# Reading a nanobody interface, two substitutions at a time

The target is an IrrE N-terminal-like domain-containing protein from Bacillales, possibly just one domain of it.

Target sequence: MEWINDVIEKYIKKYKTNCPFELAKLLNIHVIFYDLPDEVDGMYYYTKRNKFIFINNKLSEFKQRFVCGHEIGHAELHTKISTPFLRSSTWFSVDRIEVEANYFATHLLLYNQEFENYETKIDILRENGIPYEMERFL

Starting nanobody (VHH): EVQLQESGGGLVQAGGSLRLSCAASGSIFSIIIAGWYRQAPGKQREVVAVIIGAEFILYVDSVKGRFTISRDNAKNTVYLQMNSLKPEDTAVYYCNVLLINGDFPEEWGKGTLVTVSS

In silico complex, binder last:
């Protein structure tokens, strides 16, 4: 997964932000909040060279940040693959493209965090709005 | 401003069918995402079905296999075909849309009442 860290470093140096919503704007990705079925957290949709990220309105702001980071992962690493984010399926997925998107979101949101300031990995995730299932990427 | 008009509701016996329509007007831009929602008396409005672009369709579990969402881009119209209707489907049905330029209706429409008798 170190190649994904290199991608994140490049974007942070170029765009000067780790905020997924700011980054999406700078990457010309359309972020849209919409009422989706409860089990759908978001979706990356690619059509006619346009990149769309749909985020479920019903999510908390912290979850929306993680979902946005996840869908940017698809937009930049898997550009031509449109995928829904199914809450229970995606967080535990072993599918390579979903694992890569989850890794991207986790390490984007944790960029510049000082791990020694936290007691546990779970504390790091909680304080940064990252699902605890992402501990496997730390 | 985008305006919506829902139609096609009515009274039907359990096991029957209805087709709802939602006409969107007030903009030149195409629909990128559309949804059908319903509100039963005393309950919160819930999502029923969502269509994204031309190819992605999402349903709440309770309607899978019975309801079909579709759209006609030329008419900026969204449909909900409801088959095998059950009394628990009784609700006011609303549509909502998002246009490719980010425009959306600021208020829900009046909806269309679907009543399913046992």
């Amino acid at each position: 997964m170190e190649w994904i860290n290199d991608v994140i470093e490049k974007y942070i140096k170029k765009y000067k932000t780790n905020c997924p919503f700011e980054l999406a704007k700078l990457l010309n990705i359309h972020v849209i909040f919409y009422d989706l079925p409860d089990e759908v957290d978001g979706m990356y949709y690619y059509t006619k060279r346009n990149k769309f990220i749909f985020i479920n309105n019903k999510l908390s702001e912290f979850k929306q940040r993680f979902v946005c980071g996840h869908e940017i992962g698809h937009a930049e690493l898997h550009t031509k693959i449109s995928t829904p984010f199914l809450r229970s399926s995606t967080w535990f997925s072993v599918d390579r493209i979903e694992v890569e998107a989850n890794y991207f979101a986790t390490h984007l949101l944790l960029y510049n965090q000082e791990f020694e300031n936290y007691e546990t990995k779970i504390d790091i995730l909680r304080e940064n709005g990252i699902p605890y299932e992402m501990e496997r990427f730390l | 401003e985008v305006q919506l008009q829902e139609s096609g509701g009515g009274l039907v016996q359990a096991g029957g069918s209805l087709r709802l329509s939602c006409a969107a007007s007030g903009s030149i831009f195409s629909i990128i995402i559309a949804g059908w929602y319903r509100q039963a008396p005393g309950k919160q409005r819930e999502v029923v079905a969502v269509i994204i672009g031309a190819e992605f369709i999402l349903y709440v579990d309770s309607v899978k296999g019975r309801f079909t969402i579709s759209r006609d881009n030329a008419k900026n119209t969204v449909y909900l075909q409801m088959n095998s209707l059950k009394p628990e489907d009784t609700a006011v049905y609303y549509c909502n849309v998002l246009l490719i330029n980010g425009d959306f209706p600021e208020e829900w429409g009046k909806g269309t009442l679907v009543t399913v008798s046992s």

Numbering is sequential along each chain, with no antibody scheme. The starting binder lays mostly hydrophobic side chains across the target's strands and a neighbouring loop. From CDR1, I32 rests on target Y45, and I33 on target Y34 and F54. CDR2 reaches target P37, V40, M43 and S82, while CDR3 covers target I32, Y34 and F52. Framework Y37 hydrogen-bonds to the backbone of target D35.

Nothing here is measured in a lab: all structures and outcomes are computed predictions. Each trial makes two binder substitutions in the reference, the best design so far, which is initially the starting design.

## Trial 1: I33->V + E55->G

Binder I33 lies against target Y34 and F54, while E55 has no lasting contact. Does this pair weaken predicted binding?

Result: Yes, the model predicts a weaker binder. No reliable pose emerges. Valine trims a packing side chain and glycine may loosen CDR2, but this trial cannot separate the two.

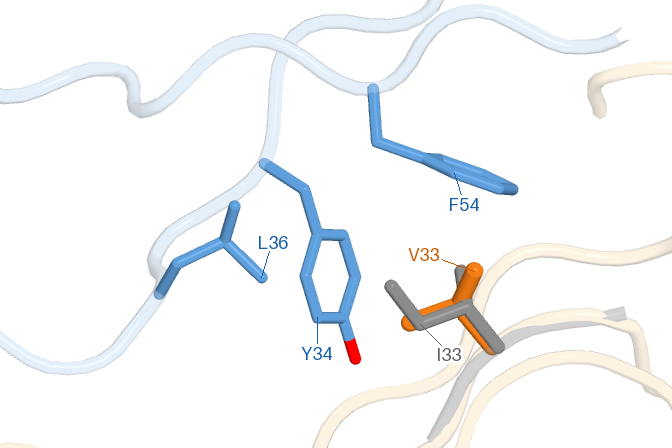
I33->V overlaid on the earlier pose near target Y34, L36 and F54, with the old side chain gray, the new one orange and target residues blue. In every panel, a dashed line is a polar contact in that particular model; only those that persist from model to model count as bonds in the text.

## Trial 2: G53->D + I100->A

Binder G53 grazes target Y45, and I100 rests on target F52. How would you characterise the predicted outcome?

Result: Impaired predicted binding. The model cannot place the binder confidently. Alanine may leave F52 uncovered, and aspartate may crowd Y45.

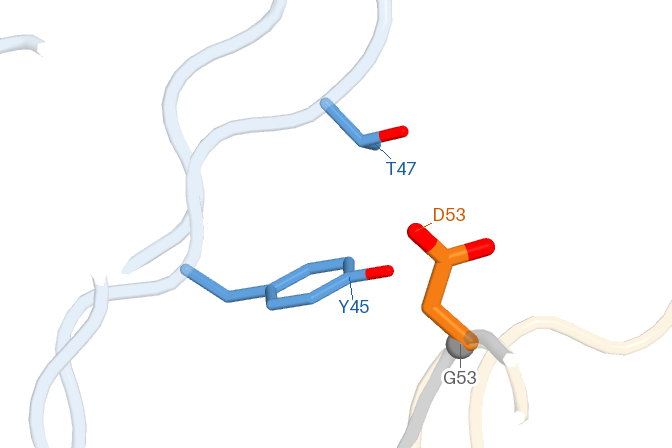
G53->D overlaid on the earlier pose, near target Y45 and T47.

## Trial 3: I32->M + I33->W

Binder I32 contacts target Y45, and I33 contacts target Y34 and F54. True or false: the variant is predicted to bind less well than the reference.

Result: True, it is expected to bind less well. Its pose is uncertain. Longer methionine and much bulkier tryptophan may not fit against these aromatic rings.

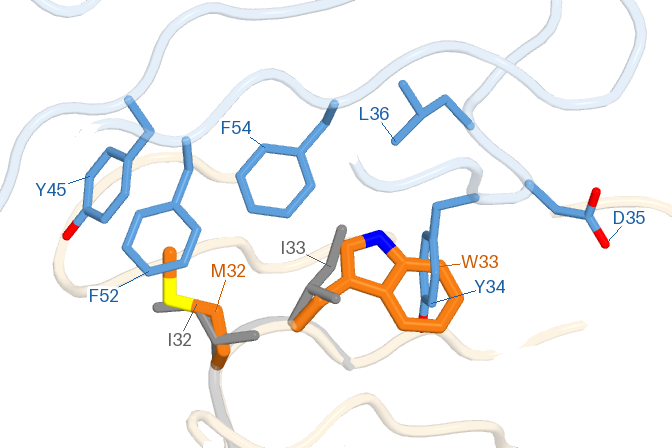
I32->M and I33->W overlaid on the earlier pose, near target Y34, Y45, F52 and F54.

## Trial 4: I33->V + E106->S

Binder I33 sits on target Y34 and F54, while E106 in CDR3 has no steady partner. Might this pair make a weaker binder in the model?

Result: No, predicted binding is in fact stronger, and this becomes the reference. V33 keeps both contacts, and S106 makes none. Binder V50 gains target L36, I52 and F56 gain target F85, and L98 loses target Y34. Valine evidently suffices at 33, which casts suspicion on E55->G in trial 1, though neither substitution here can claim the gain alone.

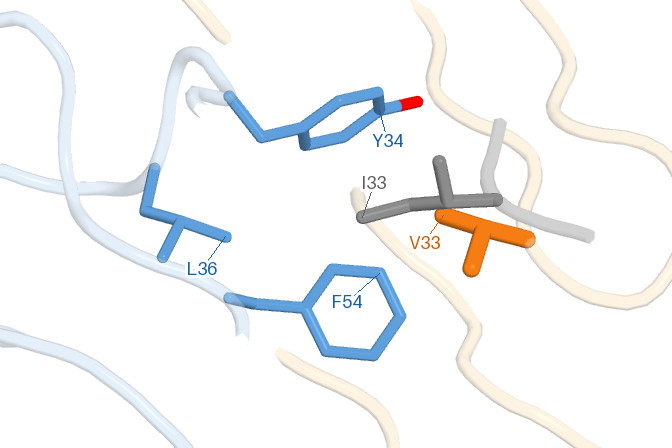
I33->V beside target Y34, L36 and F54.

## Trial 5: I32->M + N101->L

Binder I32 now rests on target F52, and N101 brushes target H30. What happens to predicted binding?

Result: It is severely impaired, and no dependable pose remains. Methionine at 32 features in a second loss, suggesting that isoleucine's branched shape matters, although replacing polar N101 could also contribute.

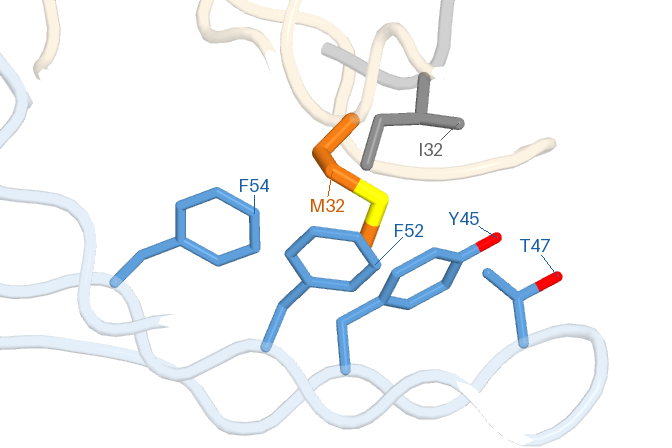
I32->M overlaid on the earlier pose, near target Y45, F52 and F54.

## Trial 6: I32->V + F56->N

Binder I32 touches target F52, while F56 spans target M43, Y45, S82 and F85. True or false: predicted binding falls below the reference.

Result: True, predicted binding is weaker. V32 reaches both target Y45 and F52, but N56 keeps only M43. Exchanging a broad ring for a small polar amide is the likelier cost.

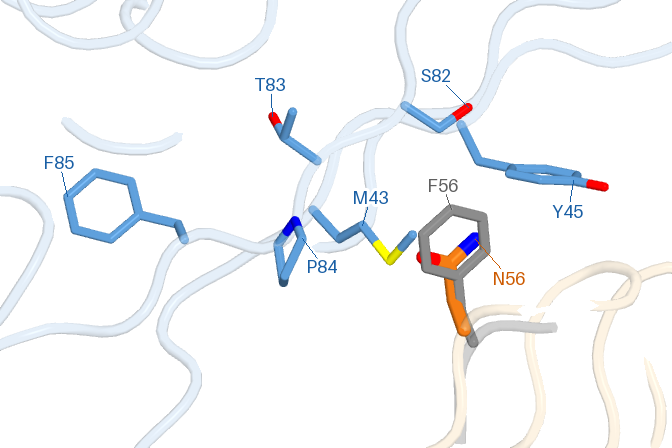
F56->N near target M43, Y45, S82 and F85.

## Trial 7: A34->L + G53->R

Binder A34 just reaches target Y34, and G53 just reaches target Y45. Would you expect these substitutions to weaken binding?

Result: Yes, the prediction is a weaker binder. R53 lies against Y45, L34 finds no partner, and the pose shifts. CDR3 gains packing on target Y34 and F52, but binder Y37 loses its hydrogen bond to target D35, and V50 leaves target L36. The added bulk may push the binder out of position.

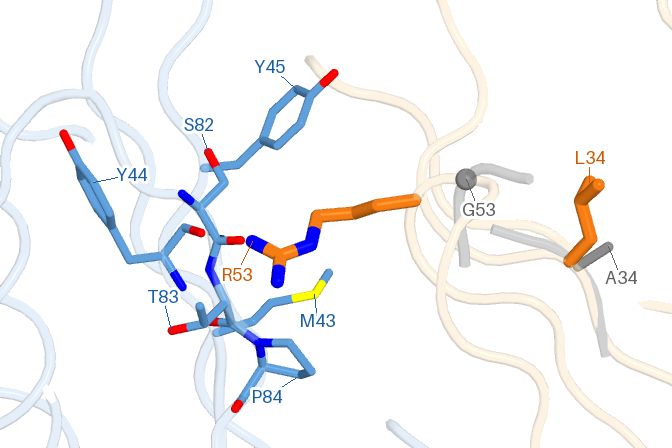
A34->L and G53->R near target M43, Y45 and S82, with the old binder overlaid on the new pose.

## Trial 8: I52->V + L98->F

Binder I52 nestles among target M43, Y45, F54 and F85, while L98 covers target I32, F52 and F54. How would you describe the modelled effect?

Result: Impaired binding in the model. V52 loses F54 and F85, F98 also loses F54, and binder V50 leaves target L36. Binder N96 gains a backbone hydrogen bond to target Y34, which apparently cannot make up for the thinner hydrophobic packing.

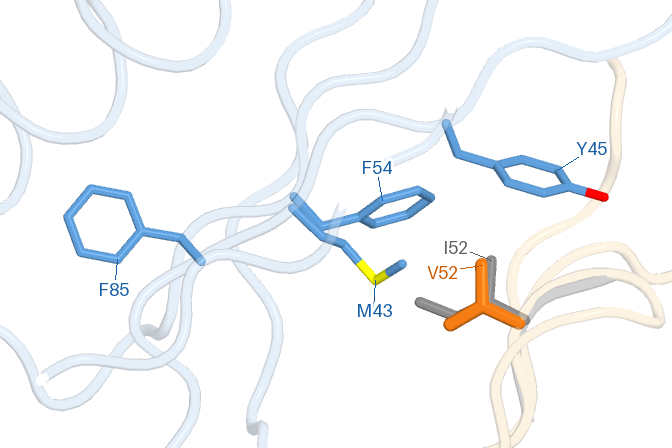
I52->V near target M43, Y45, F54 and F85.

## Trial 9: I32->H + G35->Q

Binder I32 contacts target F52, and the backbone of G35 hydrogen-bonds to target Y34. True or false: the variant is expected to bind less well.

Result: True, predicted binding is far weaker. The model finds no convincing pose. Histidine brings polarity to an aromatic patch, and glutamine may need room that glycine left for Y34.

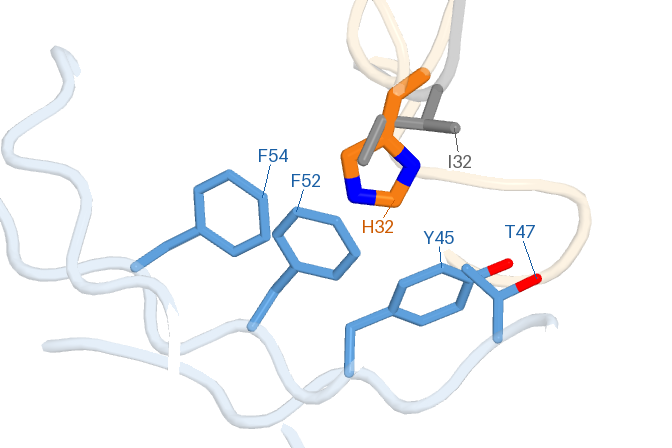
I32->H near target Y45, F52 and F54.

## Trial 10: I52->D + L58->W

Binder I52 contacts target M43, Y45, F54 and F85, while L58 contacts target P37, V40 and F85. Is the modelled binder any weaker with this pair?

Result: Yes, it is predicted to be much weaker, with no settled pose. Burying aspartate among hydrophobic residues is usually costly, and tryptophan may crowd the target's loop.

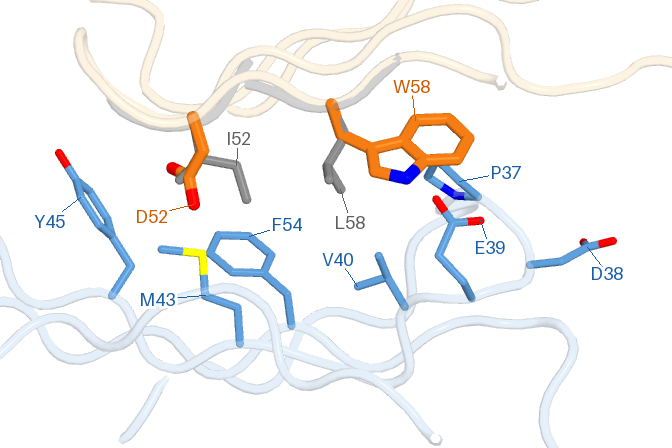
I52->D and L58->W overlaid on the earlier pose, near target P37, V40, M43, Y45 and F54.

## Trial 11: L58->V + N96->T

Binder L58 leans on target P37, V40 and F85, and N96 lightly touches target Y34. Characterise the predicted outcome.

Result: Predicted binding is greatly impaired, and the pose is unresolved. Both new side chains branch close to the backbone, which may fit poorly, but the contacts do not identify a cause.

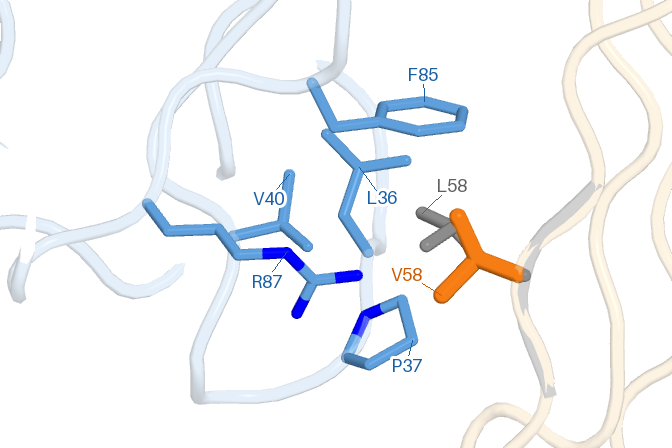
L58->V overlaid on the earlier pose, near target P37, V40 and F85.

## Trial 12: G35->L + F56->I

Binder G35 makes a backbone hydrogen bond to target Y34, and F56 covers target M43, Y45, S82 and F85. True or false: this pair lowers predicted binding.

Result: True, and the predicted drop is large. No trustworthy pose appears. Leucine may obstruct Y34's approach, while isoleucine, though hydrophobic, lacks phenylalanine's flat surface.

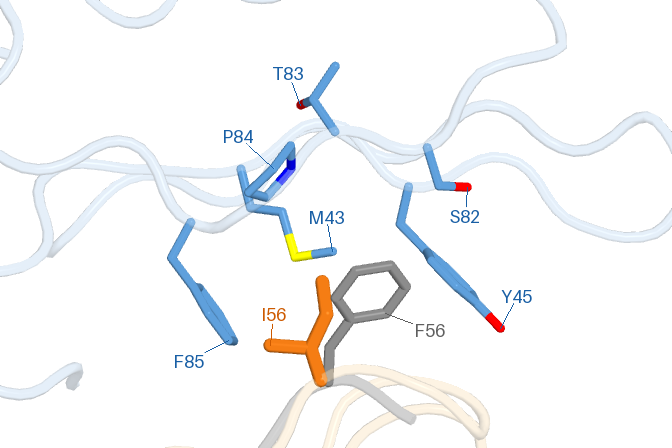
F56->I overlaid on the earlier pose, near target M43, Y45, S82 and F85.

## Trial 13: A54->E + I100->Y

Binder A54 has no regular contact, and I100 only skims target K48, N50 and F52. Do these substitutions give a weaker predicted binder?

Result: No, a stronger one is predicted, and it becomes the reference. Y100 packs against N50 and F52 and hydrogen-bonds to N50, while E54 merely grazes target Y45. Binder F104 gains target H30 and F52, and L98 regains target Y34, although V50 and I52 shed some contacts. Tyrosine plausibly suits this mixed aromatic and polar edge, but its contribution is not isolated.

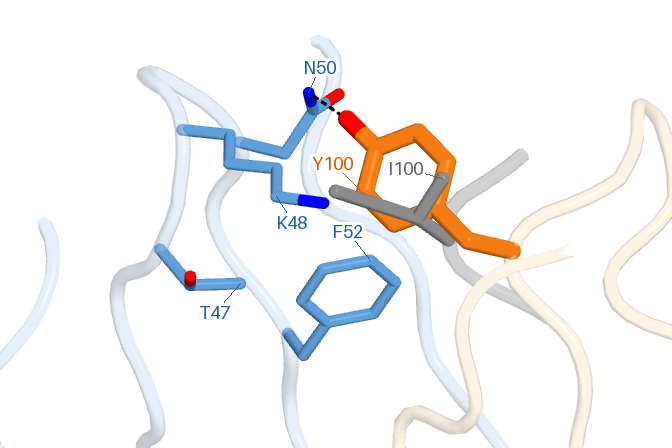
I100->Y near target K48, N50 and F52.

## Trial 14: L58->A + P105->I

Binder L58 rests on target P37 and V40, while P105 has no persistent contact. What does the model make of this pair?

Result: Improved predicted binding, so this is the new reference. A58 keeps P37, and I105 has no steady partner. Binder V50 gains target L36 and P37, F56 trades target Y45 and S82 for V40, and L98 loses target Y34. Alanine may let the target's loop settle closer without valine's branching or tryptophan's bulk, or removing proline may relax CDR3.

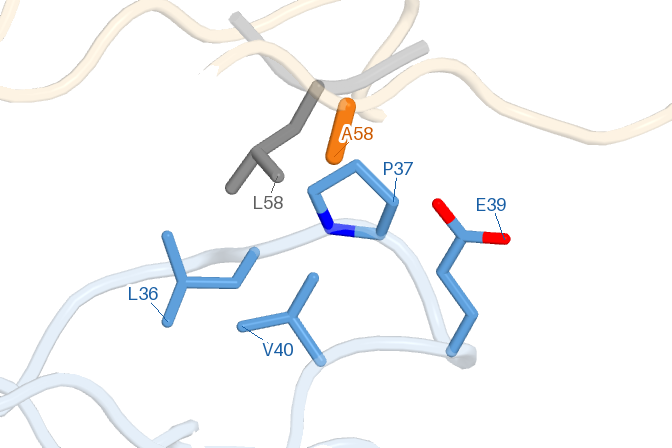
L58->A near target L36, P37 and V40.

## Trial 15: S30->K + N96->L

Binder S30 brushes target K48, and N96 now hydrogen-bonds to target Y34. True or false: the variant no longer matches the reference in predicted binding.

Result: True, it is expected to bind far less well. K30 puts a positive charge near K48. L96 packs on Y34 with a backbone hydrogen bond, but its side chain cannot form one. Repulsion, loss of the amide, or both could be responsible.

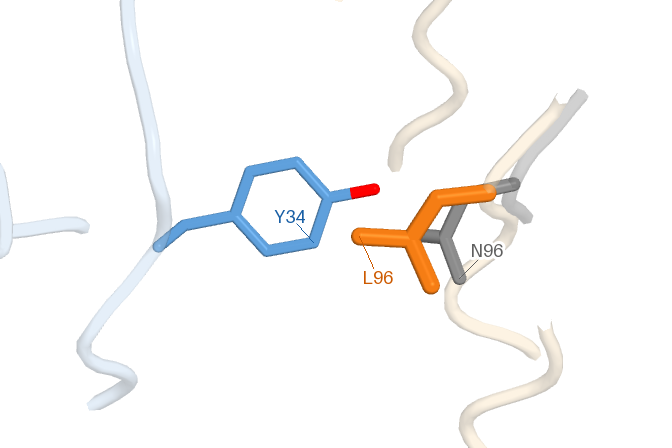
N96->L beside target Y34.

## Trial 16: I28->T + E55->G

Neither binder I28 nor E55 holds a steady contact with the target. Could changing them weaken predicted binding?

Result: Yes, the computed outcome is a weaker binder. Neither new residue engages the target, so contacts do not explain it. E55->G also appears in trial 1's loss, hinting that glycine unsettles CDR2.

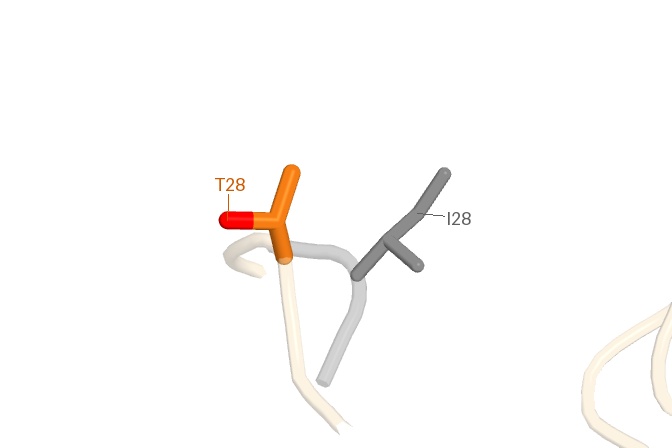
I28->T, with no target residue close enough to be drawn.

## Trial 17: F29->S + S30->G

Binder F29 has no stable contact, and S30 lightly meets target K48. How would you characterise predicted binding?

Result: Essentially unchanged in the model, so the reference stays. Neither new residue contacts the target steadily, and binder L98 regains target Y34. These two side chains seem to contribute little.

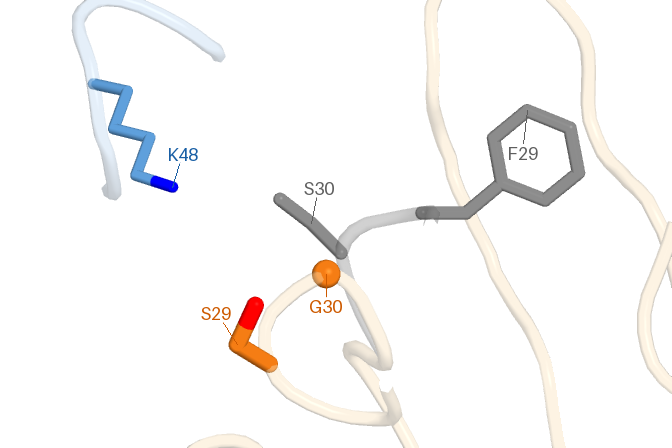
F29->S and S30->G near target K48.

## Trial 18: I32->R + G35->L

Binder I32 now sits among target Y45, F52 and F54, while G35 has no steady contact. True or false: predicted binding is poorer with this pair.

Result: True, it is predicted to be much poorer, and the binder cannot be placed reliably. Arginine brings charge into an aromatic cluster, and leucine again fills space that glycine may need to leave open.

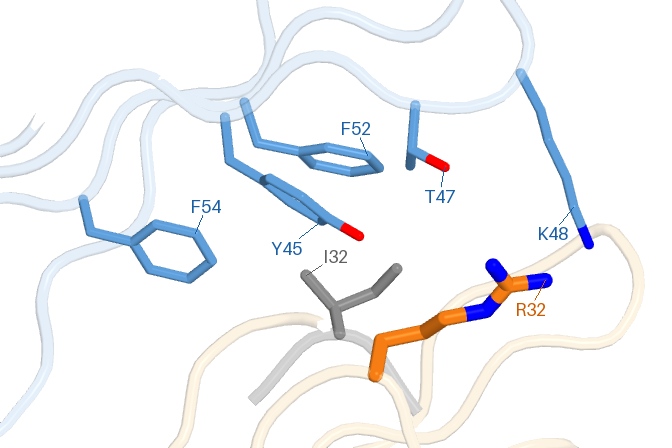
I32->R overlaid on the earlier pose, near target Y45, K48, F52 and F54.

## What this target wants from a binder

The best design comes from trial 14 and carries I33->V + A54->E + L58->A + I100->Y + P105->I + E106->S. Its modelled interface is confident, and it is predicted to bind far better than the start.

Final sequence: EVQLQESGGGLVQAGGSLRLSCAASGSIFSIIVAGWYRQAPGKQREVVAVIIGEEFIAYVDSVKGRFTISRDNAKNTVYLQMNSLKPEDTAVYYCNVLLYNGDFISEWGKGTLVTVSS

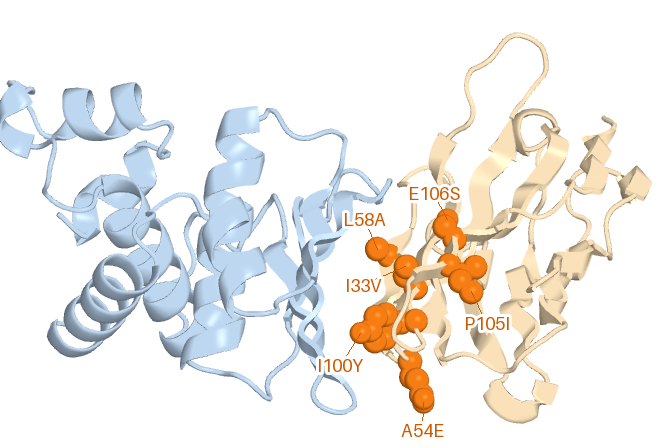
The final complex, with the target pale blue, the binder pale orange and side chains that differ from the start as orange spheres.

The predictions favor compact hydrophobic side chains over the target's strands. Binder I32, V33 and I52 together cover target Y34, M43, Y45, F52 and F54, while L98 covers target I32. Aromatic rings suit the margins: binder F56 meets target V40, M43, P84 and L86, and Y100 and F104 meet target H30 and F52, with Y100 now hydrogen-bonding to H30.

Along the target's L36 and P37 loop, the favored design uses small side chains: V47, V50 and A58. Polar contacts complete the interface. Binder Y37 hydrogen-bonds to the backbone of target D35, and N96 to target Y34. Binder K64 forms a salt bridge with target E39, although binder D61 places a like charge nearby.

Because every substitution comes paired, the cautions are inferences. The predictions favor keeping isoleucine at binder 32 and 52, glycine at 35 and 53, phenylalanine at 56 and asparagine at 96. They argue against charge in the hydrophobic centre, tryptophan at 33 or 58, glycine at 55, and a positive side chain facing target K48.